Biochemist: The target is a phage protein: MKRHRQWHNDIKYTPRSYDNLLPYDISELLIAHRCKIKMSDDVLADKIGIYTWQLKALLERRILPNESVCKTIVNYLREVE

The starting nanobody, numbered sequentially along its chain, is: QVQLVESGGGLVQAGGSLRLSCAASGFTSGIYDMAWFRRAPGKEREFVAAIIWRDDKTFYTDSVKGRFTISRDHAKNTVSLQMNSLRPEDTAVYYCAAFESDGSGGWSKTYWGQGTRVTVSA

Structure prediction before any mutation:
């Protein structure tokens, strides 16, 4: 083992810069966040400002958020950090 | 100009069936998710059912699962709601909604029809 972590298994970070993220990137951030919380889909959808069916479809990667919903997701993620 | 026109509402006895239709026209992208909402007297508009353009995956509010079926005819650009085993609490104005994709990776606009009235008598 030359360099400790020559491929490093214990990665870290991550600063939150949401500027210039694509709707796909923002969706993946929300999906990752959803895995960490115990909040119901109904409550999370309400906090994001979308319908619960839309959140479920987004979490299943069937749809992408529009610009307005992207901004709302980003604002929510900033508030819970 | 996007237009959604609902039809098929009416008066039916409890336990009966109705089929609602919604004709959609004027979309520029041709990609849109469709949904039905309803508004009962004195209540806020609530979600009933939705169907995703990409794969026709469907979603339902719990109170209608097993009784209502949303379906889409891509060739006729219509969406339908088959309502079986109707109950008085299903009485409402039913609205068709469309969530159009903007081609940049997300849906851009939400469109609403004028509504069609459904009355379920005891």
């Amino acid at each position: 083992m030359k360099r400790h972590r020559q491929w490093h298994n214990d990665i870290k970070y991550t600063p939150r810069s949401y500027d210039n993220l694509l709707p796909y990137d923002i969706s993946e951030l929300l999906i990752a966040h959803r895995c960490k919380i115990k909040m119901s889909d109904d409550v999370l959808a309400d906090k994001i400002g979308i319908y619960t069916w839309q959140l479920k479809a987004l979490l299943e990667r069937r749809i992408l958020p529009n610009e307005s919903v992207c901004k709302t997701i980003v604002n929510y993620l900033r508030e819970v950090e | 100009q996007v237009q959604l026109v609902e039809s098929g509402g009416g008066l039916v006895q409890a336990g009966g069936s109705l089929r609602l239709s919604c004709a959609a026209s004027g979309f520029t992208s041709g990609i849109y998710d469709m949904a039905w909402f309803r508004r009962a007297p004195g209540k806020e508009r609530e979600f009933v059912a939705a169907i995703i353009w990409r794969d026709d995956k469907t979603f339902y509010t719990d109170s209608v699962k097993g009784r209502f079926t949303i379906s889409r005819d891509h060739a006729k650009n219509t969406v339908s709601l088959q309502m079986n085993s109707l109950r008085p609490e299903d009485t409402a104005v039913y609205y068709c909604a469309a969530f159009e994709s903007d081609g940049s990776g997300g849906w851009s606009k939400t469109y609403w029809g004028q509504g069609t009235r459904v009355t379920v008598s005891a």

All structures and outcomes here are computed predictions, untested by experiment.

What happens when the binder has alanine in place of Asp33, asparagine in place of Ser101 and glutamine in place of Trp107?

Structural biologist: That variant ranks higher and becomes the current lead. In CDR3, Gln107 gives up tryptophan's contacts with target Gln54, Ile63 through Asn66, and Val69, while position 101 stays off the target. The pose shifts, and CDR1 engages: Ala33 rests against target Trp53, which aspartate only grazes, and binder Tyr32 meets target Trp53 and Ile63 and hydrogen-bonds to Gln54. Removing a charge beside these hydrophobic residues may help, though no edit is isolated.

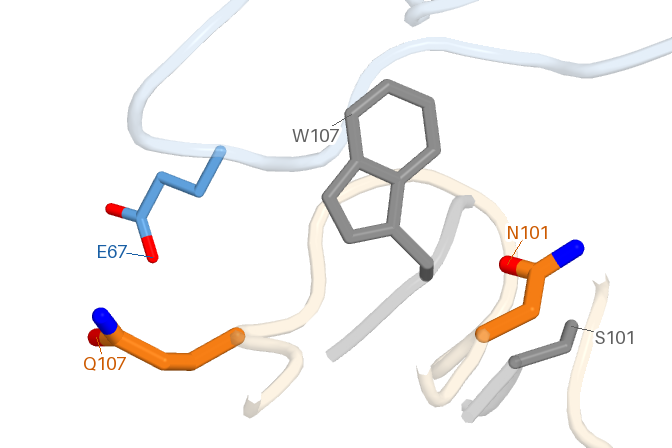
Gln107 and Asn101 near target Glu67, with the old binder overlaid on the new pose, old side chains gray, new ones orange and target residues blue. Dashes in these pictures mark polar contacts in a single prediction; a bond that most other predictions lack is treated as absent in the text.

Biochemist: And serine in place of Asp102, with arginine in place of Gly105?

Structural biologist: The pair is predicted to improve binding and is carried forward. In CDR3, Ser102 gains a light touch on target Asn66, while Arg105, like the glycine, only brushes target Glu67. These contacts explain little, though a less negative loop may suit that glutamate.

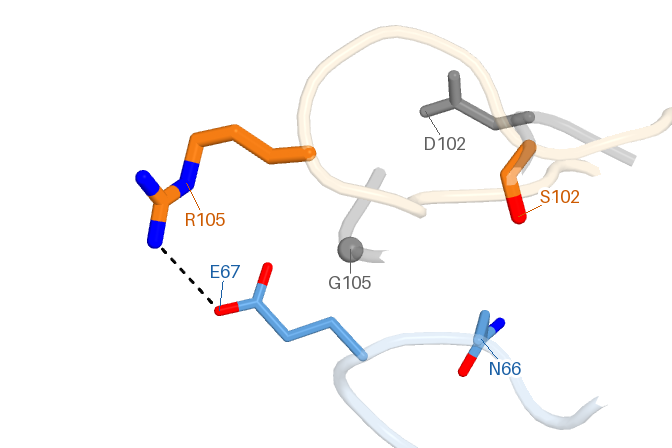
Arg105 and Ser102 with target Asn66 and Glu67, the old binder overlaid on the new pose.

Biochemist: What about glutamate in place of Lys57 and aspartate in place of Phe59?

Structural biologist: This ranks far below the current lead, with no reliable binding pose. In CDR2, Lys57 sits near the like-charged target Arg62, so glutamate looks reasonable. But binder Phe59 covers target Trp53, Lys56 and Ala57, where burying a carboxylate is probably costly.

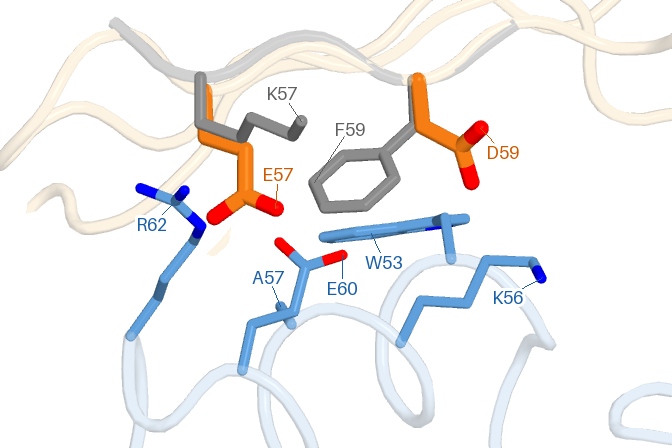
Asp59 and Glu57 overlaid on the earlier pose, with target Trp53, Lys56, Ala57, Glu60 and Arg62.

Biochemist: Leucine in place of Ala50 and valine in place of Phe59?

Structural biologist: Predicted binding is much weaker, and the binder cannot be placed with confidence. Both original CDR2 residues touch target Trp53. Leucine may crowd that ring while valine leaves a gap, suggesting that shape matters as well as hydrophobicity.

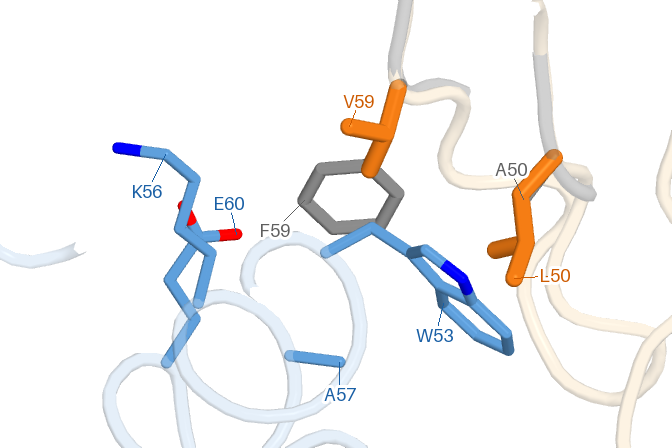
Val59 and Leu50 overlaid on the earlier pose, with target Trp53, Lys56, Ala57 and Glu60.

Biochemist: How does lysine in place of Ile52 fare with serine in place of Asp55?

Structural biologist: It ranks far lower, without a dependable pose. In CDR2, Ile52 lies against target Trp53 and Ile63, and binder Asp55 forms a salt bridge with target Arg62. The edits would put a charge in a hydrophobic spot and remove that bridge; either could be responsible.

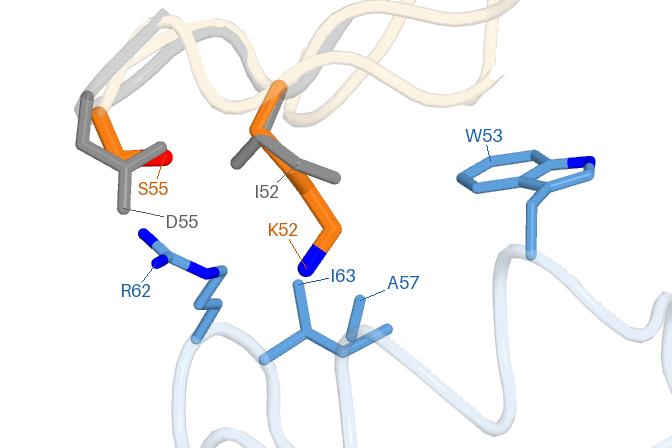
Lys52 and Ser55 overlaid on the earlier pose, with target Trp53, Ala57, Arg62 and Ile63.

Biochemist: Take phenylalanine in place of Tyr32, and serine in place of both Phe59 and Arg105.

Structural biologist: Together they are predicted to impair binding severely, leaving the pose uncertain. Phe32 lacks the hydroxyl that bonds to target Gln54, and Ser59 is probably too small to cover target Trp53. Binder Arg105 has little contact to lose.

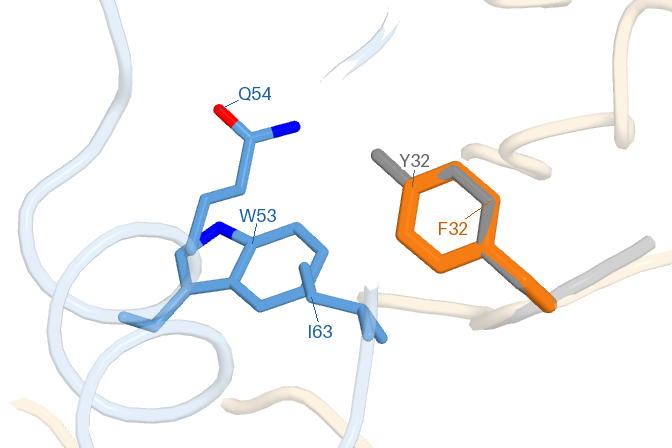
Phe32 overlaid on the earlier pose, with target Trp53, Gln54 and Ile63.

Biochemist: What of lysine in place of Arg54 and isoleucine in place of Phe99?

Structural biologist: The variant ranks much lower, and no convincing complex emerges. In CDR2, Arg54 leans on target Arg62 and hydrogen-bonds to its backbone; in CDR3, Phe99 meets target Tyr51 and Trp53. The edits preserve charge and hydrophobicity, so arginine's geometry or phenylalanine's flat ring may be what is missing.

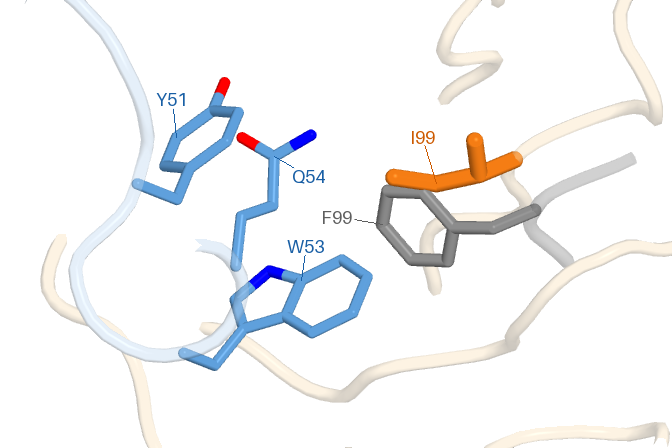
Ile99 with target Tyr51, Trp53 and Gln54.

Biochemist: And phenylalanine in place of Lys57, with valine in place of Arg105?

Structural biologist: That is predicted to bind more weakly. Phe57 keeps contact with target Arg62 without the like charge, and position 105 still just grazes target Glu67. However, binder Ile52 loses its packing against target Trp53, as does binder Arg54 against target Arg62, so the new ring may disturb its neighbours.

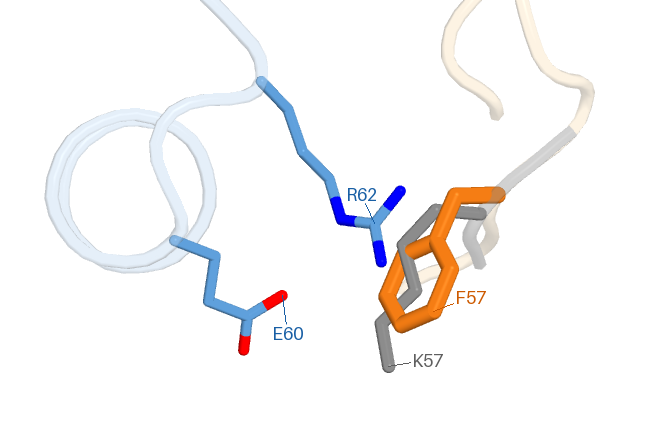
Phe57 with target Glu60 and Arg62.

Biochemist: Aspartate in place of Tyr32, glutamine in place of Arg54 and isoleucine in place of Phe59?

Structural biologist: It falls far down the ranking, with no trustworthy pose. The edits remove aromatic rings from around target Trp53, along with the arginine lying against target Arg62. Lost packing is a plausible cause, but I cannot apportion it.

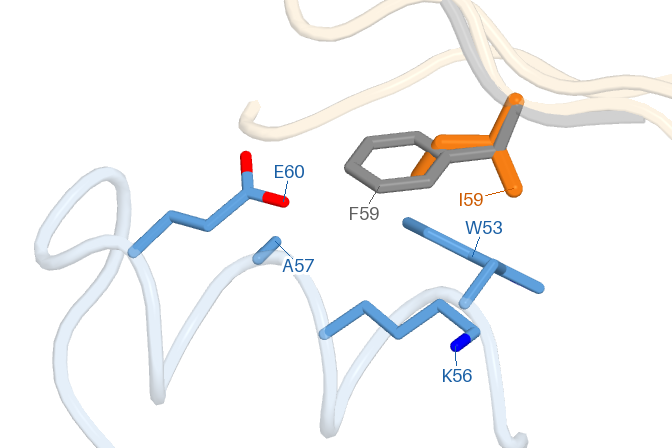
Ile59 overlaid on the earlier pose, with target Trp53, Lys56, Ala57 and Glu60.

Biochemist: Suppose we have asparagine in place of Tyr32, histidine in place of Phe59 and serine in place of Phe99.

Structural biologist: Binding is predicted to be far weaker, and the placement is unresolved. All three original rings contact target Trp53, each from a different CDR. Smaller, more polar side chains probably cannot enclose that tryptophan, even though histidine is aromatic.

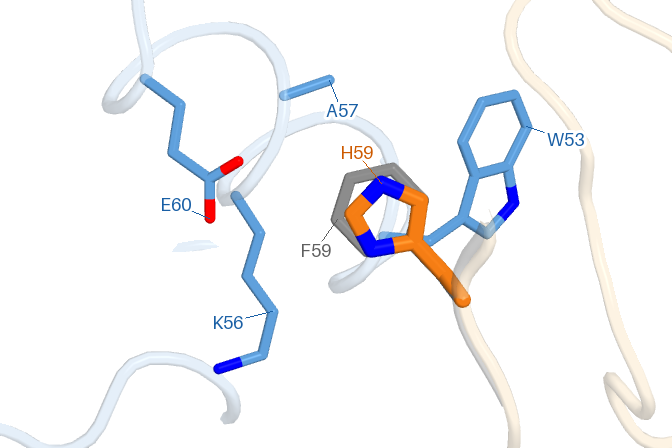
His59 overlaid on the earlier pose, with target Trp53, Lys56, Ala57 and Glu60.

Biochemist: What about leucine in place of Ser29 and aspartate in place of Lys109?

Structural biologist: This variant is predicted to bind more tightly and becomes the current lead. In CDR3, lysine makes no lasting contact, whereas Asp109 nestles against target Asn66 and hydrogen-bonds to it and to the side chain and backbone of target Ser68. A short carboxylate suits such donors near the start of a helix. Target Asn66 also gains a bond to the backbone of binder Glu100 and loses one to binder Ser108. Position 29 in CDR1 stays off the target, so aspartate is the likelier contributor, though the edits are not separated.

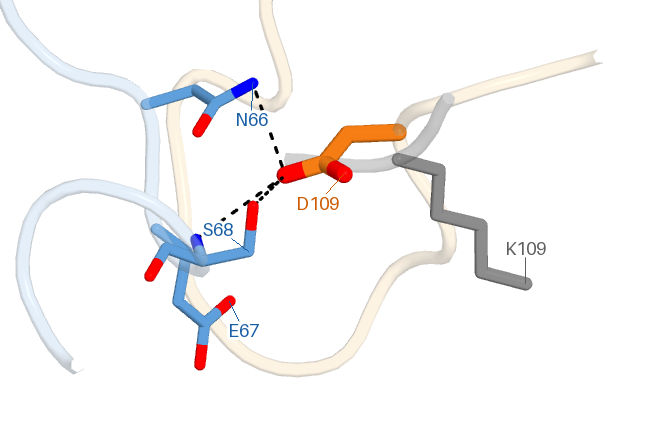
Asp109 with target Asn66, Glu67 and Ser68, the old binder overlaid on the new pose.

Biochemist: Then tyrosine in place of Gly106 and threonine in place of Asp109?

Structural biologist: They rank lower than the current lead. Tyr106 loses glycine's faint contact with target Glu67, Thr109 makes none of aspartate's bonds, and binder Glu100 lets go of target Asn66. A hydroxyl may be a poor substitute for the carboxylate, or CDR3 may need glycine's flexibility.

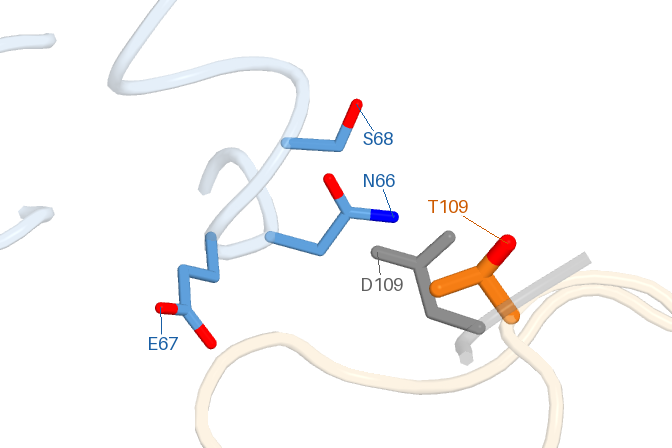
Thr109 with target Asn66, Glu67 and Ser68.

Biochemist: Proline in place of Ile52 and valine in place of Gly106?

Structural biologist: These are predicted to impair binding greatly, with no credible pose. Proline could bend CDR2 and forfeit isoleucine's fit against target Trp53 and Ile63, while valine could restrict CDR3 near target Glu67.

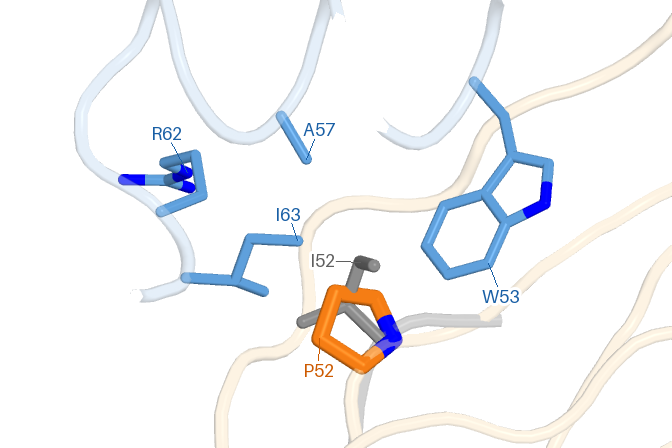
Pro52 with target Trp53, Ala57, Arg62 and Ile63.

Biochemist: How about tyrosine in place of Ser104, tryptophan in place of Arg105 and lysine in place of Asp109?

Structural biologist: The combination ranks lower. Tyr104 trades a glancing touch on target Glu67 for contact with target Leu22 and Pro23. But binder Arg105, which in the current lead rests on target Glu67 and bonds to it through its own backbone, gives way to a disengaged tryptophan. The hydrogen bonds from binder Asp109 and Glu100 also vanish, and these losses seem to outweigh the gain.

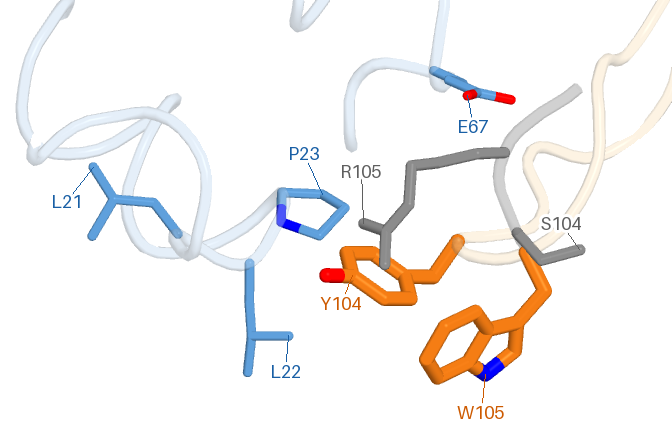
Tyr104 and Trp105 with target Leu21, Leu22, Pro23 and Glu67.

Biochemist: And glycine in place of Asp56, threonine in place of Phe99 and lysine in place of Asp109?

Structural biologist: Much weaker binding is predicted, and the pose is undetermined. Asp56 in CDR2 has no stable target contact, so I suspect the loss of the ring against target Tyr51 and Trp53, together with the bonds to target Asn66 and Ser68.

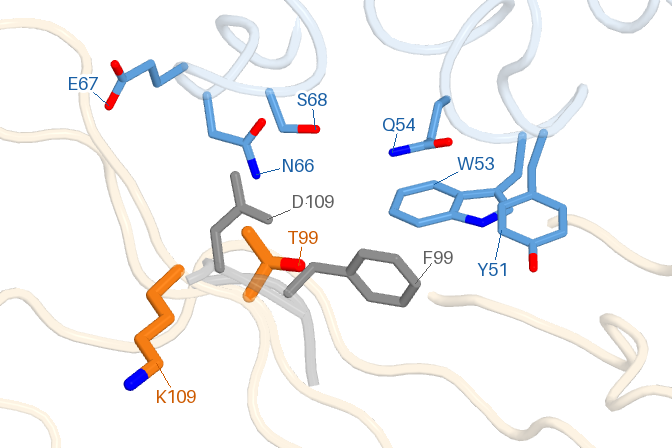
Thr99 and Lys109 with target Tyr51, Trp53, Gln54, Asn66, Glu67 and Ser68.

Biochemist: What does arginine in place of Tyr32 do alongside glutamine in place of Lys57?

Structural biologist: That variant ranks far lower, and its pose shifts. Gln57 replaces the like-charge pairing with hydrogen bonds to target Glu60 and Arg62. Arg32, however, loses tyrosine's hold on target Trp53, Gln54, Ile63 and Asn66, which probably matters more.

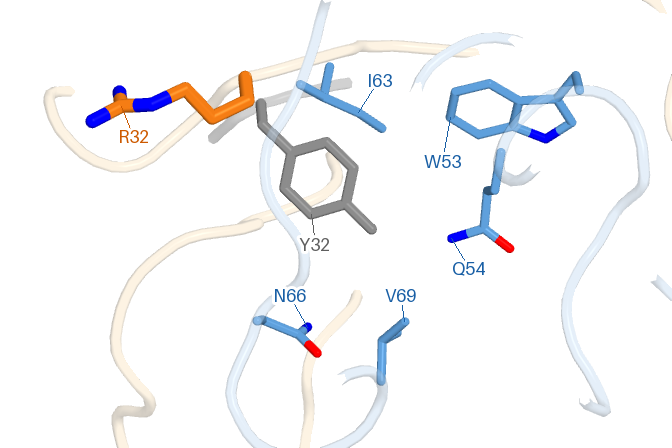
Arg32 with target Trp53, Gln54, Ile63, Asn66 and Val69.

Biochemist: Histidine in place of Ala50, arginine in place of Lys57 and threonine in place of Phe59?

Structural biologist: It is predicted to bind far more weakly, with no reliable placement. His50 may be too bulky beside target Trp53 and Thr59 too small to cover it, while Arg57 would keep a positive charge near target Arg62.

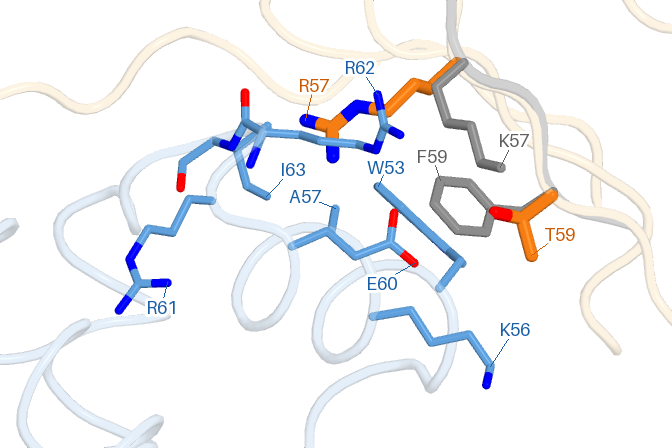
Thr59 and Arg57 overlaid on the earlier pose, with target residues including Trp53, Lys56, Glu60 and Arg62.

Biochemist: And glutamine in place of Lys57 with threonine in place of Glu100?

Structural biologist: This ranks lower, so the current lead stands. Gln57 stays against target Arg62 and adds a hydrogen bond, and Thr100 in CDR3 retains the backbone bond to target Asn66. The contacts do not explain the drop.

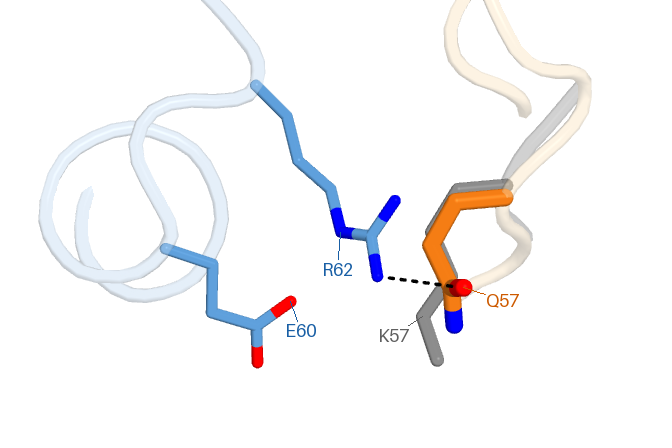
Gln57 with target Glu60 and Arg62.

Biochemist: Which design is best overall?

Structural biologist: The one carrying Leu29, Ala33, Asn101, Ser102, Arg105, Gln107 and Asp109. It ranks far above the start, with a confidently predicted interface: QVQLVESGGGLVQAGGSLRLSCAASGFTLGIYAMAWFRRAPGKEREFVAAIIWRDDKTFYTDSVKGRFTISRDHAKNTVSLQMNSLRPEDTAVYYCAAFENSGSRGQSDTYWGQGTRVTVSA

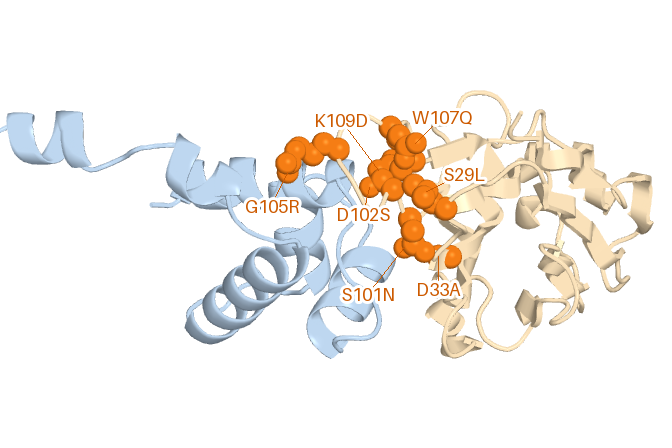
The whole final complex, with the target pale blue, the binder pale orange and side chains that differ from the start as orange spheres.

Biochemist: So what does this target want from a binder?

Structural biologist: The predictions favor a close hydrophobic enclosure of target Trp53 and nearby Tyr51 and Ile63. The binder supplies aromatic Tyr32, Phe59 and Phe99, aliphatic Ile52, and small Ala33 and Ala50, supported by the unedited framework residues Phe37 and Phe47.

Around that core, they favor specific polar partners: binder Tyr32 for target Gln54, binder Arg54 and Asp55 for target Arg62, and binder Asp109 for target Asn66 and Ser68. In the best design, binder Ser102 also bonds to the backbone of target Glu67, with binder Arg105 alongside.

Since the edits come in groups, each preference is an inference. Still, the predictions argue against shrinking the core rings, putting charge or extra bulk beside target Trp53, or giving up the carboxylate at binder position 109. Even binder Lys57, despite its like-charged neighbour, is worth keeping for now, since every variant replacing it ranks lower.